The binder covered a largely helical surface of a TetR family transcriptional regulator from Paenibacillus aquistagni, where leucine, methionine and aromatic side chains lay among charged residues and loops. The binder was a 64-residue miniprotein with three helices.

Target sequence: MLEFTIQERRCPLIMEKKERIWHAALQQFYDKGFEAASTNQITKAAGVSKGILFHYYTDKKTLYLSIVDDCIEHYYKKLVSQMNNVSDDLFEALQQLSDLKIQLFREEPIRYGIVAKAFLDSPSALRDELQARQQKWKEMSIPLLVEKVDRKHLRADINMKLAIEFVMTALEAILLKLMSNQADRKQPDIPSLQMEVYIDMLKYGVYNLQEEEKA

Starting binder sequence: SETEEERKARNRRLSKEDLEFLKRTLPGSEKGQILIRILQALIDANDPEAAAFRMLVTFLISGF

The predicted pose of the binder on its target:
Amino acid sequence: MLEFTIQERRCPLIMEKKERIWHAALQQFYDKGFEAASTNQITKAAGVSKGILFHYYTDKKTLYLSIVDDCIEHYYKKLVSQMNNVSDDLFEALQQLSDLKIQLFREEPIRYGIVAKAFLDSPSALRDELQARQQKWKEMSIPLLVEKVDRKHLRADINMKLAIEFVMTALEAILLKLMSNQADRKQPDIPSLQMEVYIDMLKYGVYNLQEEEKA
Amino acid sequence: SETEEERKARNRRLSKEDLEFLKRTLPGSEKGQILIRILQALIDANDPEAAAFRMLVTFLISGF
Repeated sequence: MLEFTIQERRCPLIMEKKERIWHAALQQFYDKGFEAASTNQITKAAGVSKGILFHYYTDKKTLYLSIVDDCIEHYYKKLVSQMNNVSDDLFEALQQLSDLKIQLFREEPIRYGIVAKAFLDSPSALRDELQARQQKWKEMSIPLLVEKVDRKHLRADINMKLAIEFVMTALEAILLKLMSNQADRKQPDIPSLQMEVYIDMLKYGVYNLQEEEKA
Repeated sequence: SETEEERKARNRRLSKEDLEFLKRTLPGSEKGQILIRILQALIDANDPEAAAFRMLVTFLISGF
């Protein structure tokens, strides 16, 4: 996070150098990935010494994770600001949030692209740290959905938080399974995806069926 | 409420726009290439599941 206290904002040299490092590092990591990124190139682009870079960020690993954390937090805050416009129906809400996420990617492609690279193509040296971050942000998203989703859409006999957690976990697993089944194919086999069948089983498992039939 | 034909048209338009963007921004890794191939095939077949697949992709790449 680049936010600072009032006193820190009155020290422009600190904000300027740290911000220059942050932006240079974001670009280098986005272009080269974690392993190939060069702290020498980062310091050159930022116009700072290596000593100054390591004063603020300790090492390349810490710098990379700090940038990923800042980008995810920025993204999360923007999604939170839009929750009033999101449906109170869980699957409609998830679809609307998906649309918002893609819009944000278009507005700031490097910032959100580095998050996509971090999770789709995690550097092996950082796999555990990035898994922990992914889990943290999934957990932080649950209260937003619990507050937004109307319980009337869900079965009366299940805990709403657990239902939402189950759906989100299952959606990730479905995607990973689809990817694995298609990995060796030059052309995807559309009929074998059966994605609608899996999603319907999730809805049947958590939704109040009598309200679904009316809708 | 949206008719099935109207939903298909909206989903195809959105999926085509999003596919071109995702091609530019997703990593060139094996996983990124698989996701692009599947979404492209769904769009080419005019398959209504393209929007749902796009939704799943965003959950994977956003950490949320």

All structures and outcomes here were computed, and none came from an assay. Each variant was made from the best design so far, the incumbent, and compared with it. Substitutions always refer to the binder, and the residues they touched belong to the target.

The first variant was Phe21Ile + Leu60Ala. In helix 1, Phe21 had rested on the target's Phe105 and Arg106, while Leu60 in helix 3 had met Leu120, Leu175, Leu176 and Met179. Computed binding went up, and this became the incumbent. Ile21 kept both partners, and Ala60 traded its nonpolar contacts for a backbone hydrogen bond to Gln134. A smaller residue may have let helix 3 settle differently, though neither substitution was tested alone.

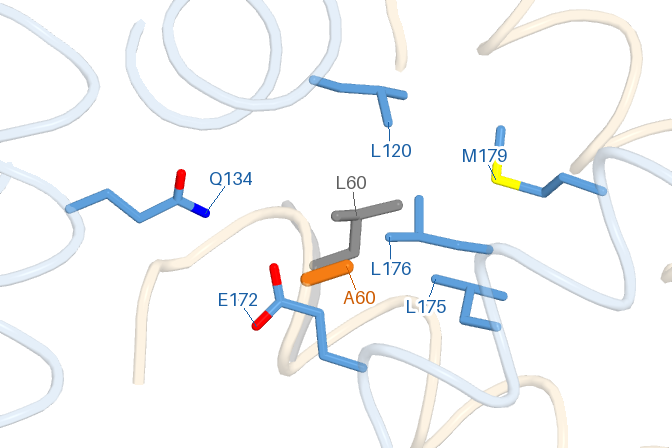
Leu60Ala near the target's Leu120, Gln134, Leu175 and Met179, with the old side chain gray, the new one orange and target residues blue. Throughout, dashed lines are the polar contacts of just the one model drawn; the text goes by what most predictions agree on, which may be fewer bonds.

Lys31Trp + Phe64Gly changed a helix 2 lysine lying against Leu120 and Met179, and the terminal ring, held among Tyr75, Tyr76, Leu79, Trp137 and Ser141. The pair was predicted to weaken binding. Trp31 touched only Met179, and Gly64 retained just a backbone hydrogen bond to Lys101. Emptying an aromatic pocket was a likely cost.

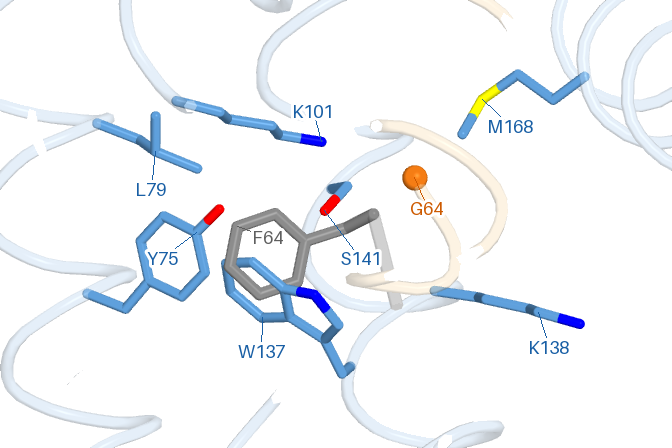
Phe64Gly amid the target's Tyr75, Leu79, Lys101 and Trp137.

In Ile21Asp + Gly63Lys, the isoleucine had touched Phe105 and Arg106, and the loop glycine had shared a backbone hydrogen bond with Lys138. The result was computed to be highly unfavorable. No reliable binding geometry emerged, so explanations remained tentative: aspartate suits an aromatic neighbor poorly, and lysine added bulk and like charge near Lys138.

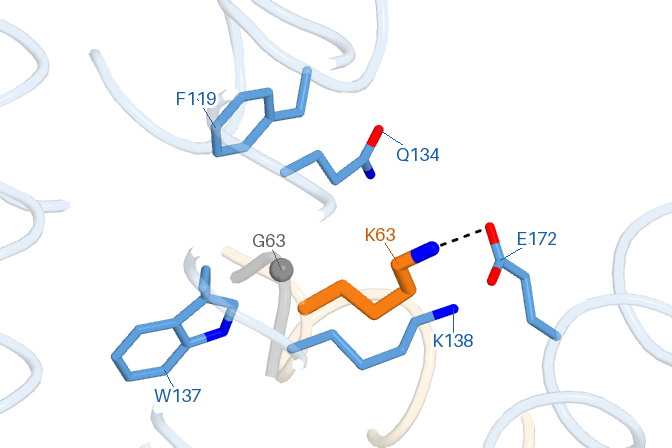
Gly63Lys beside the target's Gln134, Trp137 and Lys138.

Phe53Glu + Arg54Gln altered neighbors in helix 3. Phe53 had covered Leu175, Leu178 and Met195, while Arg54 had contacted Ser98 and Ile102 and formed a salt bridge with Asp99. The modelled interaction got weaker. The binder shifted, Glu53 found no lasting partner, and Gln54 hydrogen-bonded to Asp99 and the Gln95 backbone. Those bonds apparently could not replace the nonpolar cover and charge pairing.

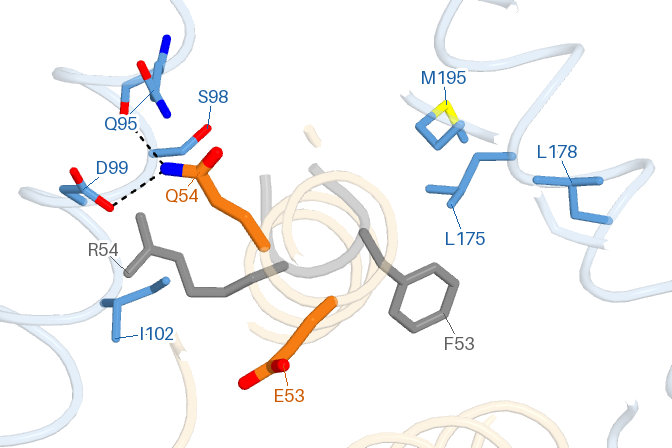
Phe53Glu + Arg54Gln with the target's Gln95, Asp99, Leu175 and Met195.

Arg37Ala + Leu42Ile lay in helix 2, where Arg37 had only grazed the stretch from Gln182 to Pro188 and Leu42 had leaned on Ile190 and Leu193. Computed binding went down sharply. Ala37 met Pro188, but Ile42 scarcely reached Ile190. Isoleucine branches nearer the backbone and may have fitted poorly, although these modest local changes did not fully explain so large a drop.

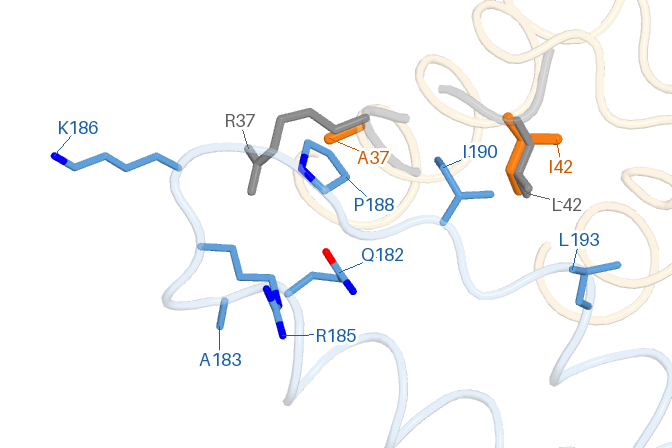
Arg37Ala + Leu42Ile facing the target's Arg185, Pro188, Ile190 and Leu193.

Ile21Phe + Leu56Met restored the original residue at 21, where isoleucine had touched Phe105 and Arg106, and replaced a helix 3 leucine contacting Leu171, Leu175 and Met195. This was predicted to be advantageous, and both were carried forward along with Ala60. Phe21 now spanned Phe105, Tyr112, Gly113 and Ala116, while Met56 added Ile174 and Ile199 to the leucine's partners. Methionine's long, flexible chain plausibly filled this hydrophobic patch more completely, but the ring may also have contributed.

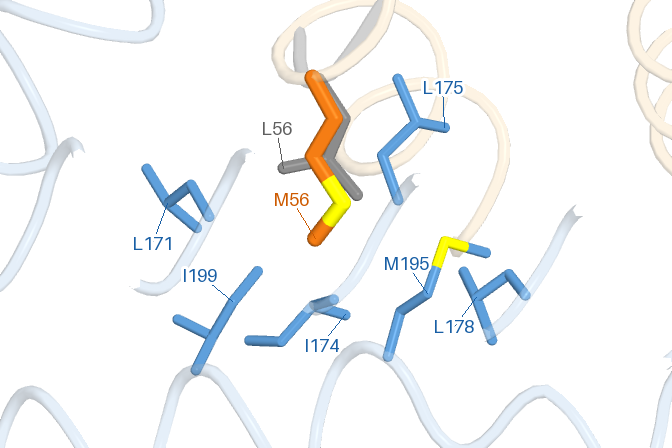
Leu56Met among the target's Leu171, Ile174, Leu175, Met195 and Ile199.

Phe53Ile + Arg54Ile replaced the ring on Leu175 and Met195 and the arginine that paired with Asp99 and touched Ile102. It was predicted to weaken binding greatly. Ile53 reached Leu178 and Met195 but not Leu175, and Ile54 merely brushed Ser98. The missing salt bridge and two β-branched residues side by side in a helix were both possible causes.

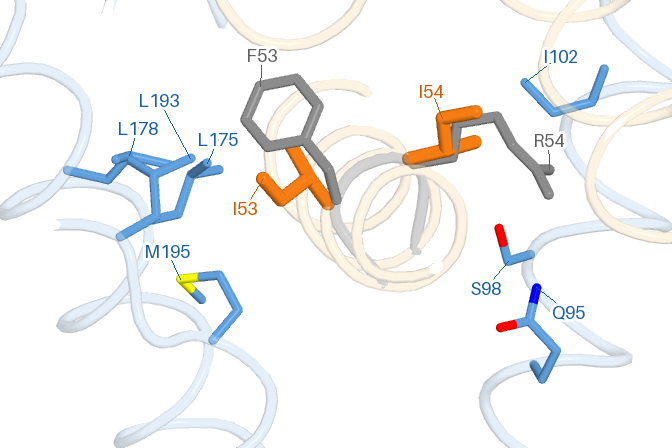
Phe53Ile + Arg54Ile near the target's Ser98, Ile102, Leu178 and Met195.

Ile38Asn + Leu42Ile changed helix 2 residues that had rested on Gln182 and Pro188, and on Ile190, respectively. The modelled interaction became much weaker. Asn38 hydrogen-bonded to the Leu178 backbone, and Ile42 made only glancing contact with Leu178 and Ile190. This face of the helix seemed to need close nonpolar packing more than an extra polar bond.

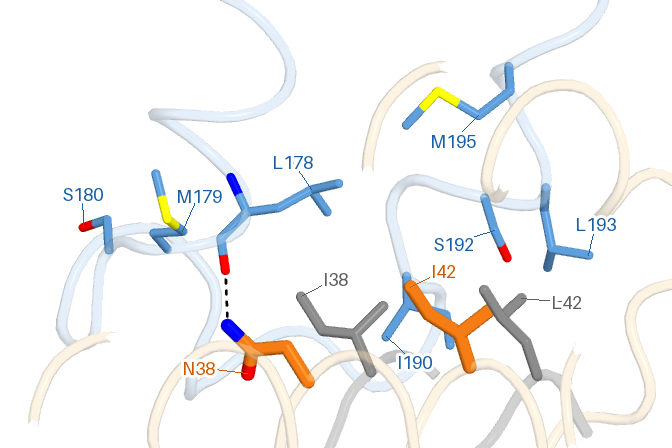
Ile38Asn + Leu42Ile with the target's Leu178, Met179, Ile190 and Leu193.

Leu26Glu + Ala45Asp introduced two acids. Leu26, in the loop after helix 1, had touched Lys117 and Leu120, whereas Ala45 in helix 2 had no regular partner. The combination was predicted to be very damaging. Neither acid held a contact, and the binder moved, bringing its Leu39 and Ile43 onto the target's Phe105. The cost of burying charge may have disfavored the earlier arrangement.

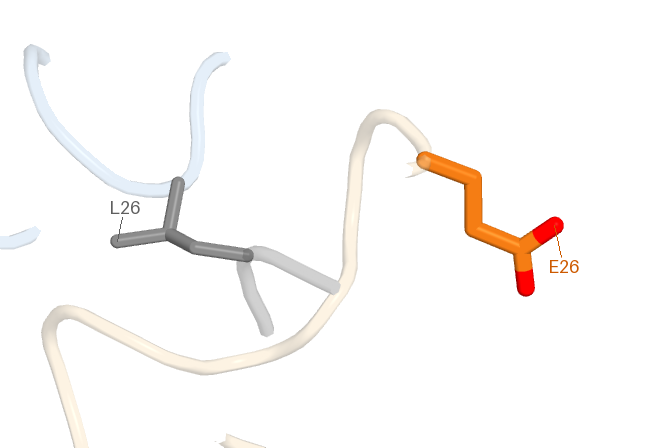
Leu26Glu, with the old binder laid onto the new pose and no target residue close enough to draw.

In Glu49Asp + Phe64Met, the helix 3 glutamate had hydrogen-bonded to the backbone of Met195 and Glu196, and the ring had sat in the pocket lined by Ile72, Tyr75, Tyr76, Leu79 and Trp137. Computed binding went down. Asp49 kept the hydrogen bonds but placed its charge near Glu196. Met64 stayed in the pocket, losing Ile72 and the backbone bond to Lys101. Repulsion or a poorer fit could have been responsible.

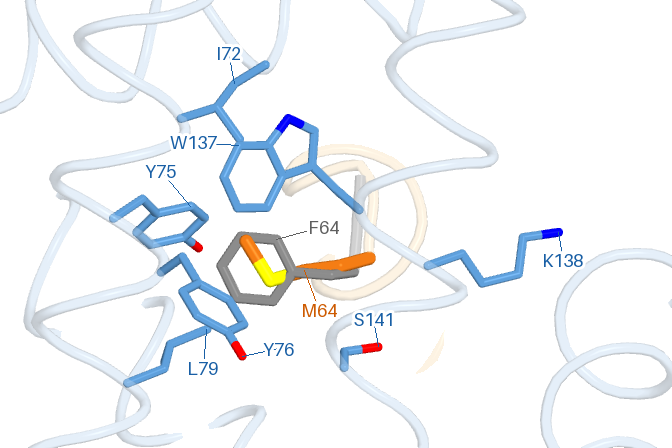
Phe64Met among the target's Ile72, Tyr75, Tyr76, Leu79 and Trp137.

Met56Leu + Phe59Gln removed the methionine from its patch around Leu171 and a helix 3 ring from Leu94 and Lys101. This was computed to be unfavorable. Leu56 touched only Leu171 and Leu175, and Gln59 hydrogen-bonded to the Met168 backbone. Shorter reach at 56 and a polar amide in greasy surroundings probably weakened the central packing.

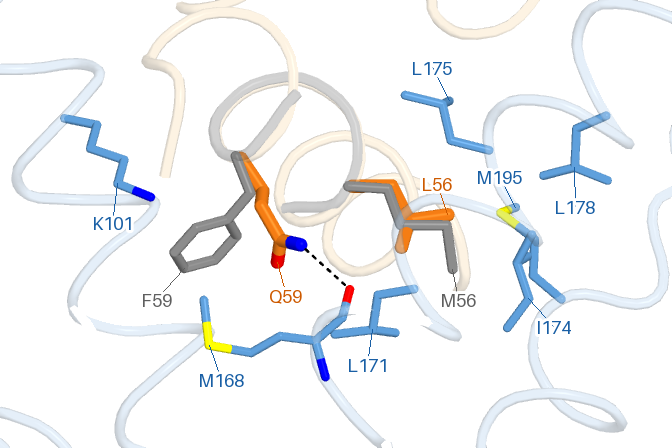
Met56Leu + Phe59Gln beside the target's Lys101, Met168, Leu171 and Leu175.

Before Arg37Thr + Met55His, the arginine had touched Pro188 and hydrogen-bonded to the backbone of Ala183 and Arg185, while Met55 in helix 3 lay on Leu94, Gln95, Ser98 and Leu171. Computed binding fell steeply. Thr37 kept only Pro188, and His55 hydrogen-bonded to Ser98 but left both leucines. Threonine was presumably too short, and histidine may have been too polar.

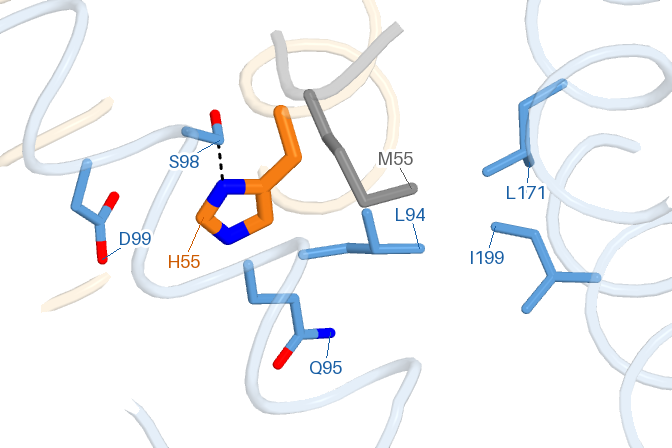
Met55His near the target's Leu94, Gln95, Ser98 and Leu171.

Thr25Asp + Leu26Gln altered the end of helix 1, where Thr25 had met Gly113 and Lys117 and Leu26 had met Lys117 and Leu120. The pair was predicted to be severely damaging. The complex could not be modelled with confidence, so no new contacts could be assigned. A carboxylate pressed against the target's helix at Gly113 was one conceivable problem.

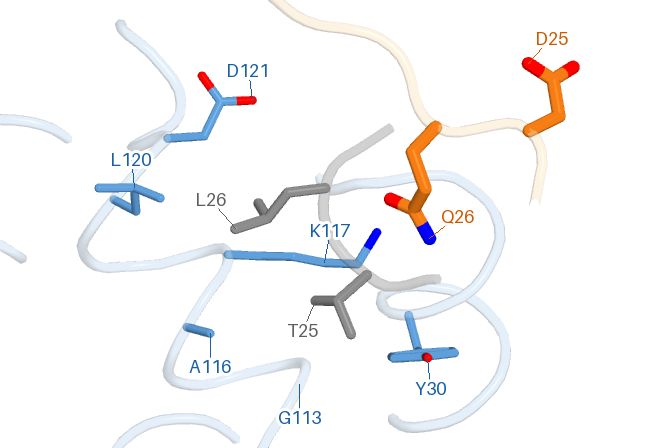
Thr25Asp + Leu26Gln laid onto the earlier design's pose, near the target's Gly113, Lys117 and Leu120.

Leu42Ala + Phe64Tyr shortened the leucine on Ile190 and added a hydroxyl to the ring in the Tyr75 pocket. The modelled interaction weakened. Ala42 just skimmed Leu193, while Tyr64 kept Leu79 and Trp137 and gained Lys138, but lost Ile72, Tyr75 and Tyr76. The hydroxyl may have displaced the ring, with lost packing at 42 an equally plausible cost.

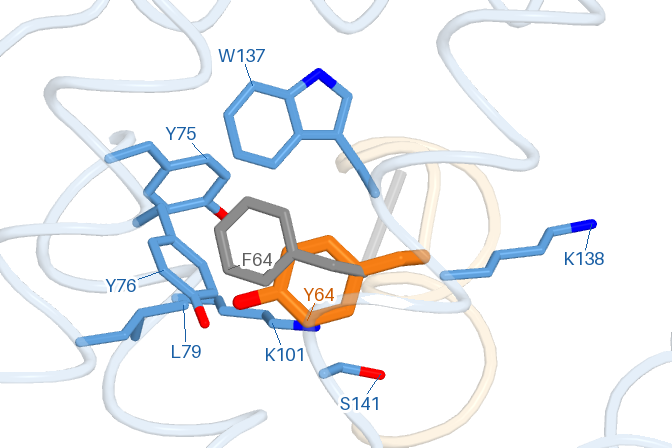
Phe64Tyr with the target's Tyr75, Leu79, Trp137 and Lys138.

Arg37Asp + Asp47Phe replaced the arginine bonded to the Ala183 and Arg185 backbone and a loop aspartate that had hardly reached Ile190. This was computed to be strongly unfavorable. Phe47 settled on Ile190, but Asp37 made only faint contact with Pro188. Aspartate cannot donate hydrogen bonds to backbone carbonyls as arginine does, and the added ring apparently did not compensate.

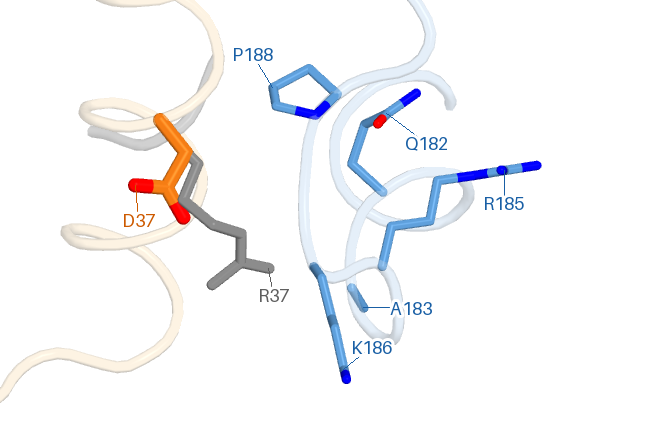
Arg37Asp facing the target's Ala183, Arg185 and Pro188.

Leu26Ser + Phe59Val made two side chains smaller, the leucine on Lys117 and Leu120 and the ring on Leu94 and Lys101. It was predicted to strengthen binding and became the incumbent. Ser26 still touched Leu120, and Val59 nestled against Leu94, Met168 and Leu171. The binder's Asp18 also gained a salt bridge to the target's Lys101. Valine perhaps suited this cavity better than a ring, although serine's share could not be separated.

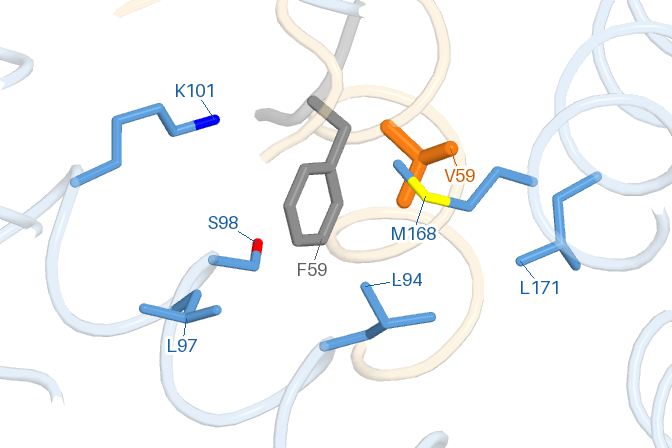
Phe59Val among the target's Leu94, Lys101, Met168 and Leu171.

That design was the best overall, with a confidently modelled interface and far stronger predicted binding than the start. It carried Leu26Ser + Leu56Met + Phe59Val + Leu60Ala.

Final binder sequence: SETEEERKARNRRLSKEDLEFLKRTSPGSEKGQILIRILQALIDANDPEAAAFRMMVTVAISGF

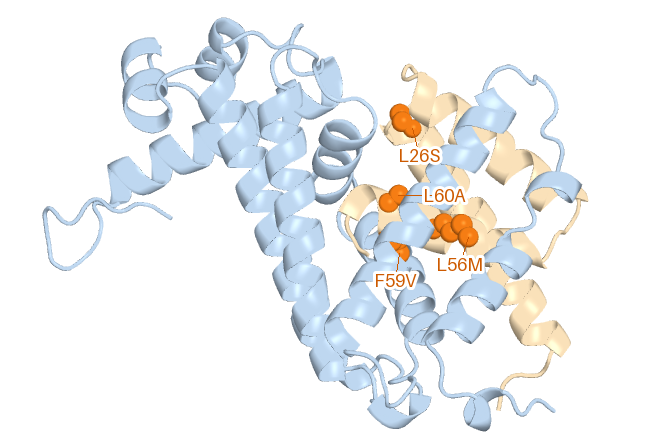
The final complex, with the target pale blue, the binder pale orange and side chains that differ from the start as orange spheres.

The predictions favored a nonpolar helix 3 with carefully matched sizes: phenylalanine at 53 over the target's Leu175 and Met195, methionines at 55 and 56 around Leu171, and small residues at 59 and 60. They also favored the binder's Phe64, which finally lay against Leu79, Leu97, Leu144 and Leu145. Around this center, the binder's Phe21 covered the target's Phe105, and its Ile38 and Leu42 met Pro188 and Ile190. Arginines were preferred at 54, pairing with the target's Asp99, and at 37, reaching its loop backbone, while position 26 accepted a small, neutral serine.

Since substitutions came in pairs, these preferences remained inferences. The predictions argued against acids at binder positions 21, 25, 26, 37 and 53, polar replacements at 38, 55 and 59, lysine at 63, and isoleucine or alanine at 42. On this target, a new hydrogen bond was generally a poor predicted exchange for well-fitted nonpolar packing.